The target is 2Fe-2S ferredoxin-5 from Aneurinibacillus.

Target sequence: MAKVTFVPSGRSVEARQGETILRAASRARVPITQRCGGNGSCTMCKVRIDGDSKVSPPCEIEKRWISSAELARGVRLACQTKIQGTTRVSLPQSKLAAVVQAQLAEQRERREGQEKTQE

Starting antibody Fv, numbered sequentially along each chain: VH: QVQLQQSGPRLVRPSQTLSLTCAISGDSLSSSYRIWSWIRQSPSRGLEWLGRTHVYIPEFNKYAVSVESRITVNPDTSRNQFTLQLNSVTPEDTALYYCARAGYGFSDGYAAKYWGQGTLVTVSS VL: QSALTQPASVSGSPGQSITISCTGTSSDVGGFDEVHWYQQHPDKAPKVLLYEVSERASGVSSRFSGSKSGNTASLTISGLQAEDQADYHCQSRDSDDRRVFGGGTKLTVL

Computed backbone of the complex, before any changes:
Amino acid sequence: MAKVTFVPSGRSVEARQGETILRAASRARVPITQRCGGNGSCTMCKVRIDGDSKVSPPCEIEKRWISSAELARGVRLACQTKIQGTTRVSLPQSKLAAVVQAQLAEQRERREGQEKTQE
Amino acid sequence: QVQLQQSGPRLVRPSQTLSLTCAISGDSLSSSYRIWSWIRQSPSRGLEWLGRTHVYIPEFNKYAVSVESRITVNPDTSRNQFTLQLNSVTPEDTALYYCARAGYGFSDGYAAKYWGQGTLVTVSS
Amino acid sequence: QSALTQPASVSGSPGQSITISCTGTSSDVGGFDEVHWYQQHPDKAPKVLLYEVSERASGVSSRFSGSKSGNTASLTISGLQAEDQADYHCQSRDSDDRRVFGGGTKLTVL
Repeated sequence: MAKVTFVPSGRSVEARQGETILRAASRARVPITQRCGGNGSCTMCKVRIDGDSKVSPPCEIEKRWISSAELARGVRLACQTKIQGTTRVSLPQSKLAAVVQAQLAEQRERREGQEKTQE
Repeated sequence: QVQLQQSGPRLVRPSQTLSLTCAISGDSLSSSYRIWSWIRQSPSRGLEWLGRTHVYIPEFNKYAVSVESRITVNPDTSRNQFTLQLNSVTPEDTALYYCARAGYGFSDGYAAKYWGQGTLVTVSS
Repeated sequence: QSALTQPASVSGSPGQSITISCTGTSSDVGGFDEVHWYQQHPDKAPKVLLYEVSERASGVSSRFSGSKSGNTASLTISGLQAEDQADYHCQSRDSDDRRVFGGGTKLTVL
């Protein structure tokens, strides 16, 4: 069993060796976009792996869709990358998701301020 | 604990090939996102990056312009070590040579975090 | 390809702050946030202090901070201590993804 941590959410899960990052993300309730059912025919499940993570080497499917420079910087397909040890995974943040997260954070600050003034 | 242990000669004659070895413990050379590098240091030039190798992405290998015609960095996954070979050395290649692990991680692995102990190589007749 | 420009030496008294500059070009320091700082004590290998301009490596005191403006990166050491006496090296990448070091700065604590 190995701990897999997803950022920026901070969610984590214990994964078996050989489990894909895509499956681990599903179990951690971290959404990762996919269209191909995990068979590697698309690039929608791209993630970034921290350099100290222990994962399977890039496969031929990944080398087809991801440049050597991107692979060297930790860009992988979550559906093709198998966990081999402690792993940290970064997800791309869409511009829309960033706006929504900022609005939710602002709403939390307003709510916390109101709760403090009611005490 | 990741450790890099260097070995190799301290004296090399001009025109010969300088060969240094960096043995790795606490990590595996075949890890997919480690970048293995050689760096040297001299009083006249300071620190000088020489080159890097990546086991799974050889297209990412790159060398400093100053040495790229003479240098090879070779991984040996079976022995968990990597080597520097620098051909046709001159006294200007006299330096303290370091191996290092440098990688592209998003937390704290983007810089050379682990360094060998250094090997002082003198190129002299 | 050209080495980054650092002052050859700087000095300061205990408790004061000092800043070490690292100047490159728009093709290296100015063009990329892969700017790192290393501390090197005598007879020891360099040790990473900061990466990505301003991020502190694990175990590095908050007295060390970094910034970048244009083609110049800066390392600031506040609350200077005797053990800060060392050589300091900056490193960047160039447009061909080669690594380029500065010439190094010797910090003397008076």

All structures and outcomes here are computed predictions, and none is measured in an assay.

## Step 1: heavy R101H/Y104K

Heavy R101H/Y104K replaces an arginine that forms a salt bridge with target Asp52 and a tyrosine that rests against target Arg73. The predicted consequence is preserved binding, and the start remains the best design so far.

Heavy His101 makes no lasting contact, but heavy Lys104 takes over the bridge, lies against target Asp50 and Asp52, and forms a backbone hydrogen bond with target Gly51. Heavy Tyr110 now covers target Arg73. The positive charge seems to have been relocated with little net effect.

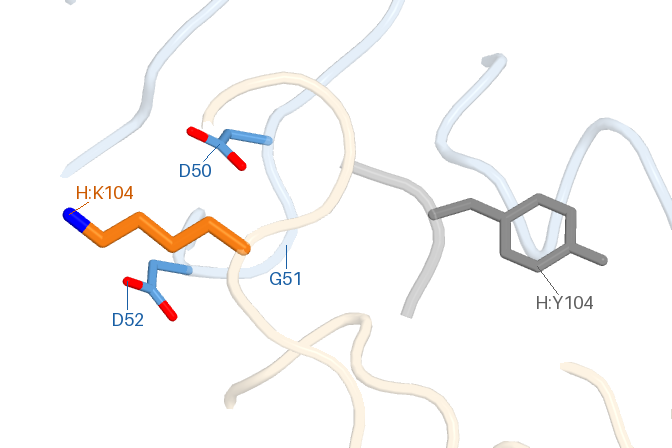
Heavy Y104K beside target Asp50, Gly51 and Asp52, with the old side chain gray, the new one orange and the target blue. These views use one predicted model apiece and draw its polar contacts as dashes; the text follows the consensus of the predictions, so the two can differ.

## Step 2: heavy I57E/F106Y

Heavy I57E/F106Y alters two hydrophobic contacts. The isoleucine sits on target helix residues Ser68, Leu71 and Ala72, while the phenylalanine covers target Val7, Asp50, Arg88, Val89 and Ser90. Against the target, the pair makes for a far worse predicted binder.

The variant cannot be placed reliably. Burying a charge against the helix is a plausible cost, though the added hydroxyl may also contribute.

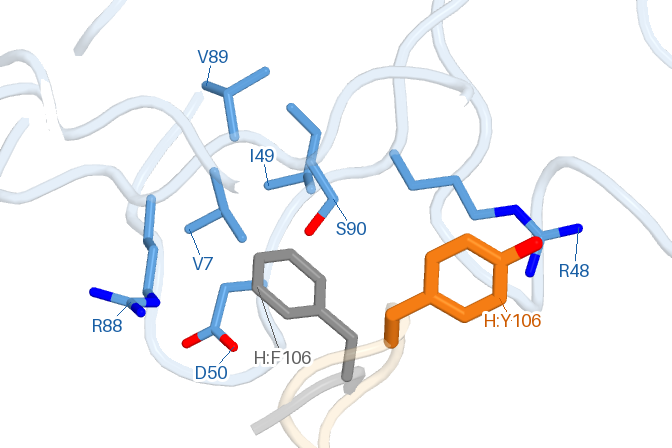
Heavy F106Y among target Val7, Arg48 to Asp50, and Arg88 to Ser90.

## Step 3: heavy F60L/D108E

Heavy F60L/D108E replaces a ring lying on target Ala69 and Ala72 and lengthens an acid near target Asp52. According to the prediction, this variant binds worse than the best design so far.

Its binding geometry is uncertain. Leucine may cover the two small alanines less fully than a flat ring does, but neither replacement is tested alone.

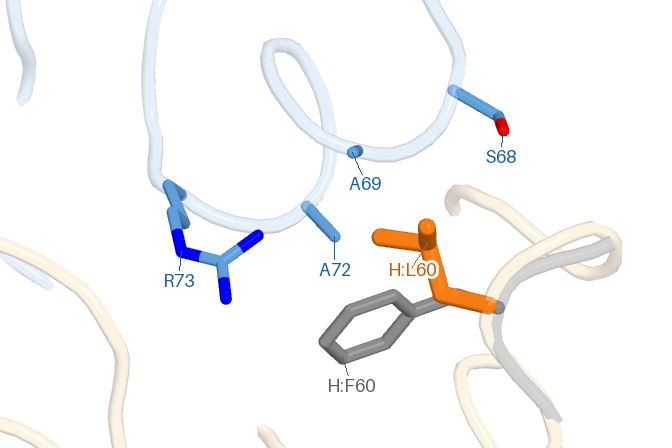
Heavy F60L, overlaid on the earlier pose, with target Ser68, Ala69, Ala72 and Arg73.

## Step 4: heavy I57F/Y104G

Heavy I57F/Y104G enlarges the residue on target Ser68, Leu71 and Ala72 and removes the ring on target Arg73. Once the pair is introduced, the modelled binder is neither tighter nor weaker.

The pose shifts. Heavy Phe57 meets target Pro58, Leu71 and Ala72, heavy Gly104 bonds backbone to backbone with target Gly51, and heavy Tyr110 reaches target Arg73. Heavy Arg101 loses its salt bridge, so gains and losses may cancel.

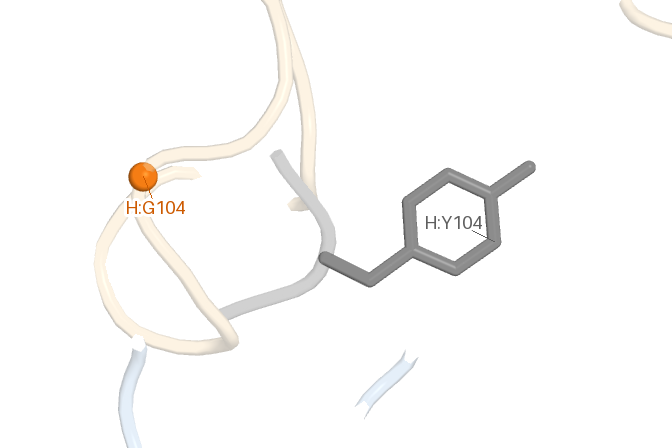
Heavy Y104G, with no target residue near enough to draw.

## Step 5: heavy Y33K/Y104E

Heavy Y33K/Y104E puts charges in place of two tyrosines. The first touches target Val55 and hydrogen-bonds to target Arg76, and the second leans on target Arg73. Predicted binding deteriorates sharply versus the best design so far.

No dependable complex emerges. The lysine could be repelled by target Arg76, and the glutamate by target Asp50 and Asp52.

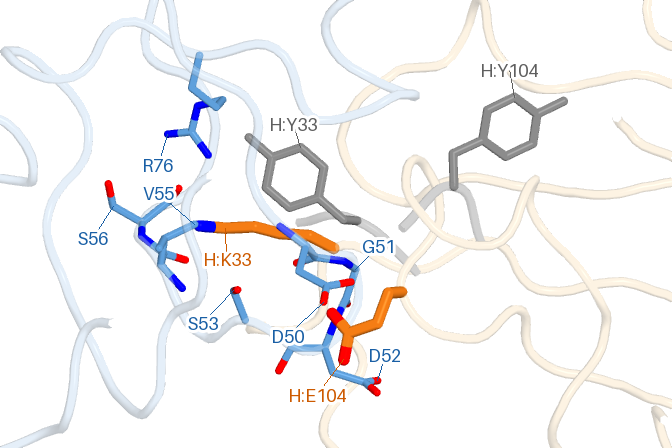
Heavy Y33K/Y104E, overlaid on the earlier pose, near target Asp50, Asp52, Val55 and Arg76.

## Step 6: heavy I57T/Y104F

Heavy I57T/Y104F puts a smaller, polar residue against target Ser68, Leu71 and Ala72 and takes the hydroxyl off the ring beside target Arg73. This binder is expected to bind less avidly than the best design so far.

With no trustworthy structure to inspect, reduced nonpolar contact with the helix is only a possible reason.

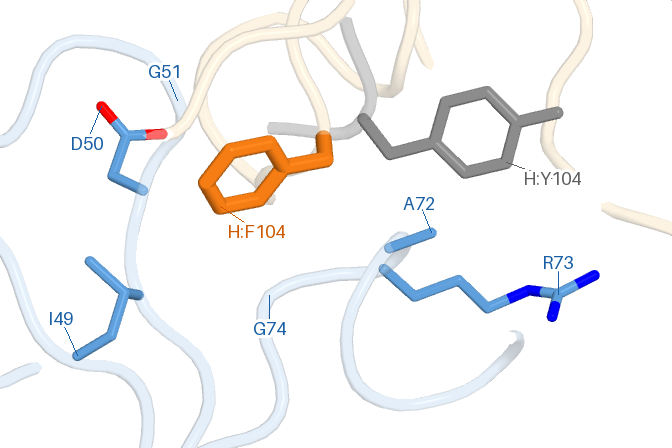
Heavy Y104F with target Ile49 to Gly51 and Ala72 to Gly74.

## Step 7: heavy F106E/Y110D

Heavy F106E/Y110D turns two CDR-H3 aromatics into acids. The phenylalanine spans target Val7, Asp50 and Arg88 to Ser90, and the tyrosine hydrogen-bonds to target Arg48. The computed consequence is roughly unchanged binding.

Heavy Glu106 only grazes target Asp50, but heavy Asp110 forms a salt bridge with target Arg73, and heavy Tyr104 picks up target Arg48. These gains may offset the lost packing. Broad as its contact is, heavy Phe106 appears dispensable in this combination.

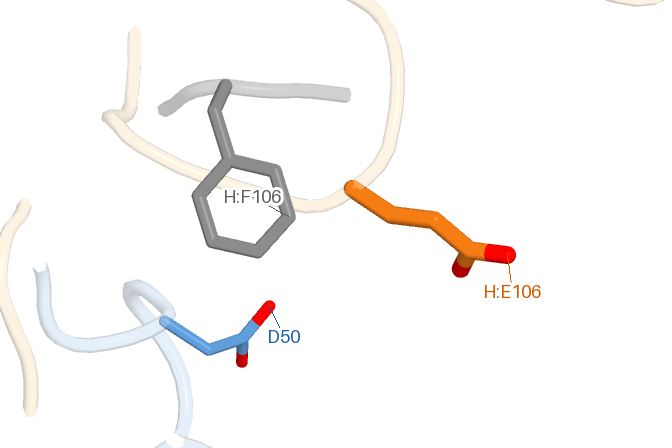
Heavy F106E next to target Asp50.

## Step 8: heavy I57Y/Y110F

Heavy I57Y/Y110F brings a tyrosine to target Ser68, Leu71 and Ala72 and removes the hydroxyl from the residue that bonds to target Arg48. The pair makes for a worse predicted binder.

The contacts are unresolved. Since phenylalanine is tolerated at heavy 57 in step 4, ring size alone is an unlikely cause, and either hydroxyl change could be responsible.

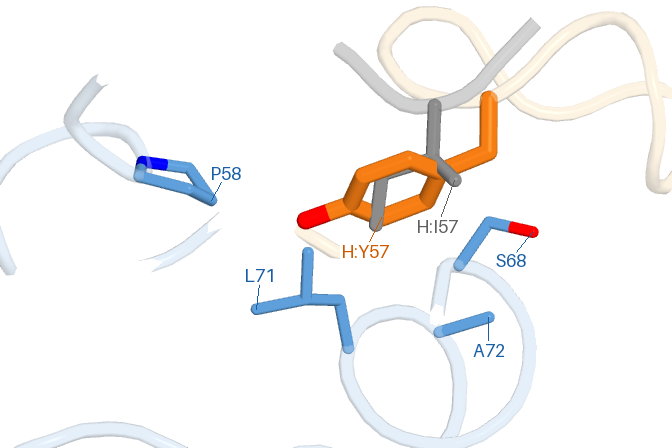
Heavy I57Y with target Pro58, Ser68, Leu71 and Ala72.

## Step 9: heavy S32Y

Heavy S32Y enlarges a CDR-H1 serine that only brushes target Ser56, Pro57, Pro58 and Arg76. According to the prediction, the variant binds about as well as the best design so far.

Heavy Tyr32 lies along target Val55 to Pro58 and hydrogen-bonds to that loop's backbone. Meanwhile heavy Arg34 loses some contact with target Asp52 and Ser53, which may cancel the benefit.

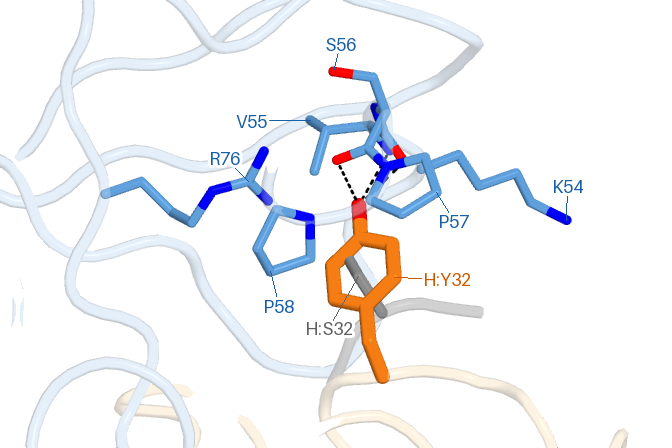
Heavy S32Y beside target Lys54 to Pro58 and Arg76.

## Step 10: light V53T/R93E

Light V53T/R93E changes a CDR-L2 valine with no stable target contact and reverses a CDR-L3 positive charge close to target Arg73. With both introduced, predicted binding is neither tighter nor weaker.

Light Thr53 stays out of contact, while light Glu93 forms a salt bridge with target Arg73, which heavy Tyr110 also engages. Trading repulsion for attraction looks favorable, so the contacts do not explain the flat result.

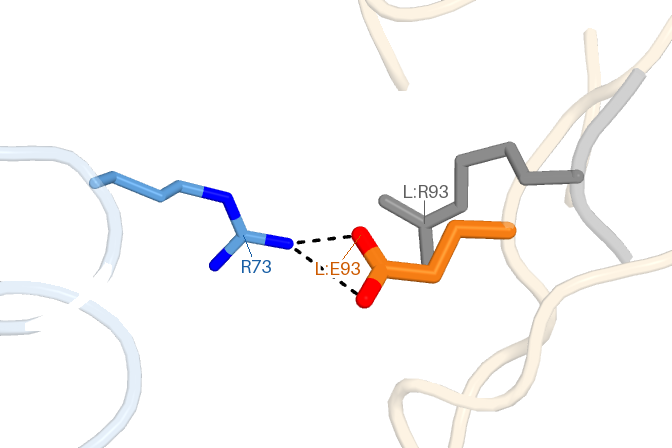
Light R93E with target Arg73.

## Step 11: heavy I57Q/Y104F

Heavy I57Q/Y104F places an amide at target Ser68, Leu71 and Ala72 and again removes the hydroxyl from the ring on target Arg73. Computed binding deteriorates versus the best design so far.

The pose is unreliable. As in step 6, a polar residue may suit the helix poorly, but both variants share heavy Y104F, which could equally be the cause.

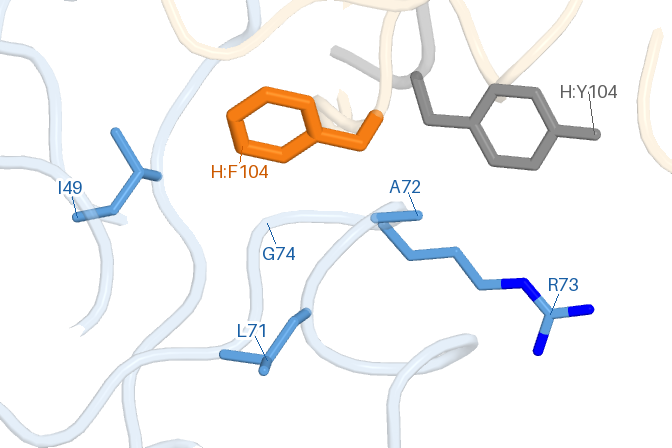
Heavy Y104F near target Ile49 and Leu71 to Gly74.

## Step 12: heavy S32E

Heavy S32E puts an acid where serine skims target Ser56 to Pro58 and Arg76. The variant is expected to bind less avidly than the best design so far, which is still the start.

No clear binding mode is found. Despite the nearby arginine, this proline-containing patch probably offers too little to repay stripping water from a carboxylate.

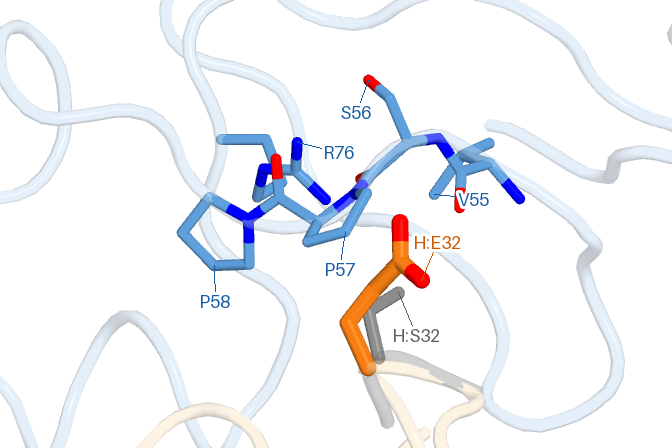
Heavy S32E, overlaid on the earlier pose, with target Val55 to Pro58 and Arg76.

## Step 13: heavy Y56H/Y104S

Heavy Y56H/Y104S replaces tyrosines resting on target Pro57 and Arg73, respectively. The predicted consequence is greatly strengthened binding, and this becomes the best design so far.

Heavy His56 has no persistent contact. Heavy Ser104 bonds backbone to backbone with target Gly51, the heavy Ser107 backbone bonds to target Asp50, and heavy Tyr110 settles on target Arg73. A small residue may help CDR-H3 seat itself. However, steps 1 and 4 gain similar contacts without improving, so the explanation is incomplete and neither replacement earns sole credit.

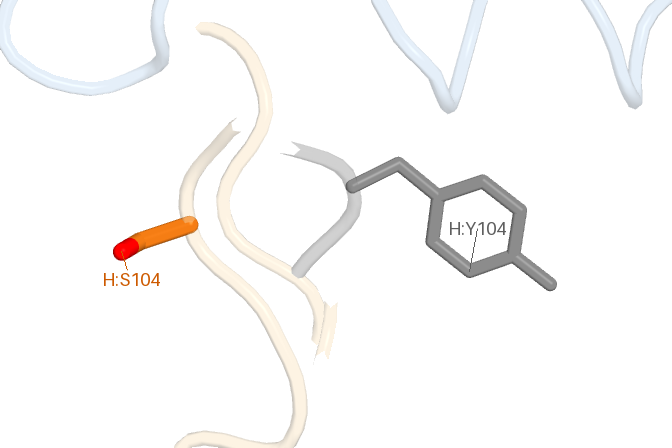
Heavy Y104S, with no target residue within drawing distance.

## Step 14: heavy S32L

Heavy S32L, added to heavy Y56H/Y104S, replaces a serine that now just grazes target Val55. It makes for a better predicted binder and is carried forward.

Heavy Leu32 nestles against target Val55 and Pro57, and heavy Tyr110 regains its hydrogen bond to target Arg48. A moderate nonpolar side chain seems to suit this patch. That fits the unchanged result with tyrosine and the loss with glutamate, although both are tested on the starting design.

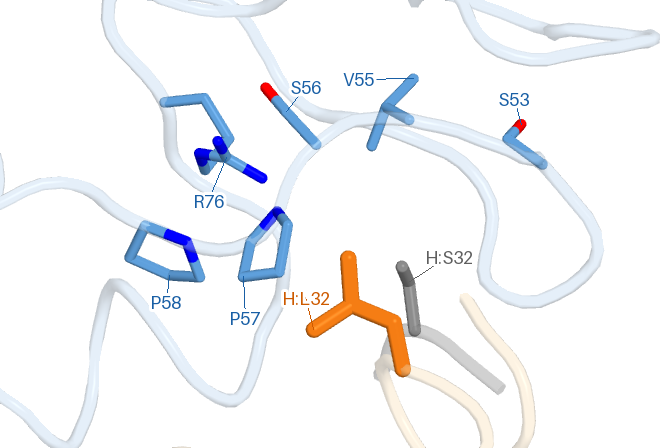
Heavy S32L with target Ser53, Val55 to Pro58, and Arg76.

## Step 15: heavy Y33F/Y110E

Heavy Y33F/Y110E changes two hydrogen-bonding tyrosines. The first now lies on target Ile49, Gly51 and Gly74 and bonds to target Arg76, while the second engages target Arg48 and Arg73. According to the prediction, the variant binds worse than the best design so far.

Heavy Phe33 keeps the packing but loses the hydrogen bond. Heavy Glu110 trades the tyrosine's contacts for a salt bridge with target Arg73, and heavy Ser107 loses a bond to target Asp50. The bridge apparently cannot cover these losses.

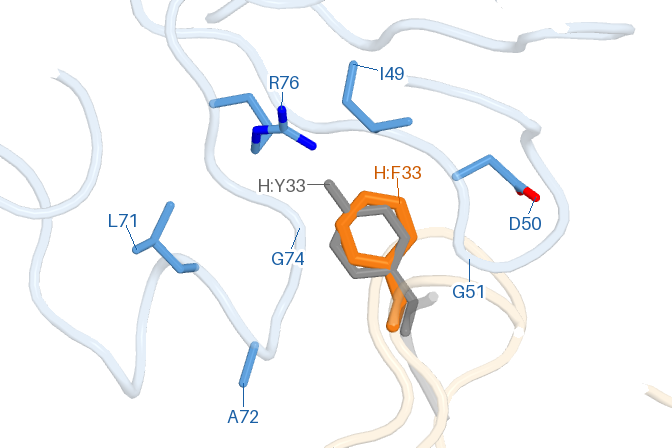
Heavy Y33F among target residues including Ile49, Gly51, Gly74 and Arg76.

## Step 16: heavy R34Y

Heavy R34Y replaces a CDR-H1 arginine that pairs with target Asp52 and hydrogen-bonds to the backbone of target Gly51. Once it is introduced, the modelled binder becomes far weaker.

No convincing pose remains. As a lone replacement, it ties the loss to this position, probably because tyrosine cannot supply the positive charge that complements the acidic loop.

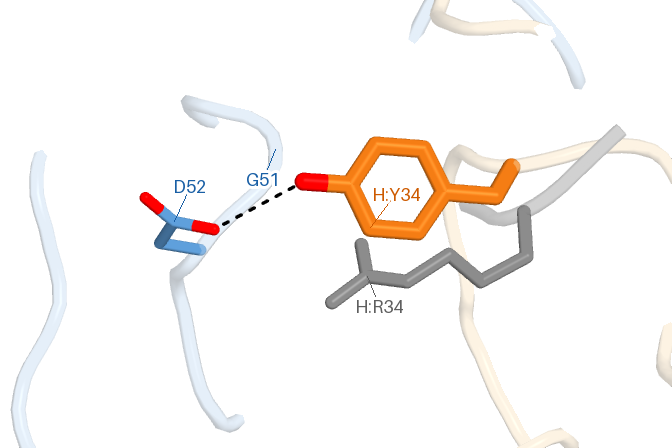
Heavy R34Y beside target Gly51 and Asp52.

## Step 17: heavy D108E/light D97E

Heavy D108E/light D97E lengthens two acids. Heavy Asp108 now has no regular target contact, and light Asp97 forms a salt bridge with target Arg73. Predicted binding improves over the best design so far, and both replacements are kept.

Light Glu97 holds the bridge and also reaches target Ala69, while heavy Glu108 stays out of contact. Heavy Ser104 gains packing against target Gly51, and heavy Tyr110 releases target Arg48. The longer light-chain acid is a plausible source of the gain, but it is not tested alone.

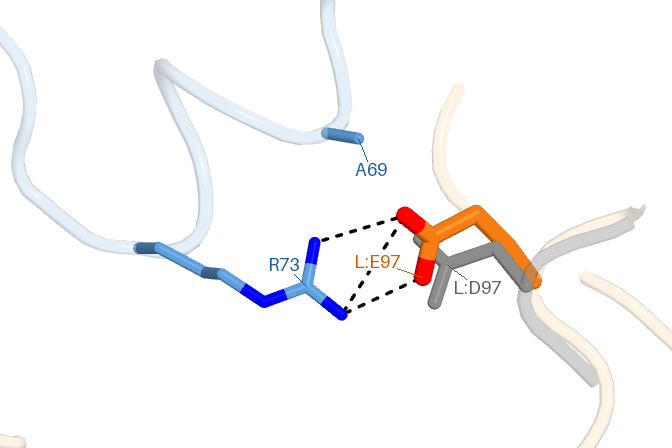
Light D97E with target Ala69 and Arg73.

## The resulting design

The overall best carries heavy S32L/Y56H/Y104S/D108E and light D97E. Its interface is modelled with confidence, and it is predicted to bind far better than the start.

Final sequence: VH: QVQLQQSGPRLVRPSQTLSLTCAISGDSLSSLYRIWSWIRQSPSRGLEWLGRTHVHIPEFNKYAVSVESRITVNPDTSRNQFTLQLNSVTPEDTALYYCARAGSGFSEGYAAKYWGQGTLVTVSS VL: QSALTQPASVSGSPGQSITISCTGTSSDVGGFDEVHWYQQHPDKAPKVLLYEVSERASGVSSRFSGSKSGNTASLTISGLQAEDQADYHCQSRDSDERRVFGGGTKLTVL

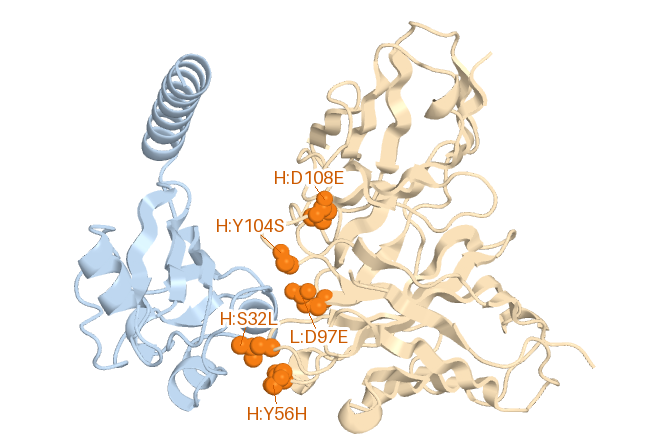
The whole final complex, with the target pale blue, the binder pale orange and side chains that differ from the start as orange spheres.

## What the target wants

At the target's acidic Asp50 to Asp52 loop, the predictions favor arginine at heavy 34 and serine at heavy 104, the latter tested only with histidine at heavy 56. Tyrosine at heavy 33 supplies both packing and a hydrogen bond to target Arg76.

They also favor nonpolar cover: leucine at heavy 32 for target Val55 and Pro57, and isoleucine at heavy 57 with phenylalanine at heavy 60 for the target helix around Ala72. Heavy Phe106 covers the target's strands, though its loss can apparently be compensated. Target Arg73 is well served by heavy Tyr110 with light Glu34 and Glu97, but other salt bridges to it bring no predicted gain in the combinations tried.

The clearest things to avoid are tyrosine in place of heavy Arg34 and glutamate at heavy 32. With less certainty, because the evidence comes from paired replacements, the predictions also disfavor polar or charged residues at heavy 57, phenylalanine or glutamate at heavy 104, and giving up heavy Tyr33 or Phe60.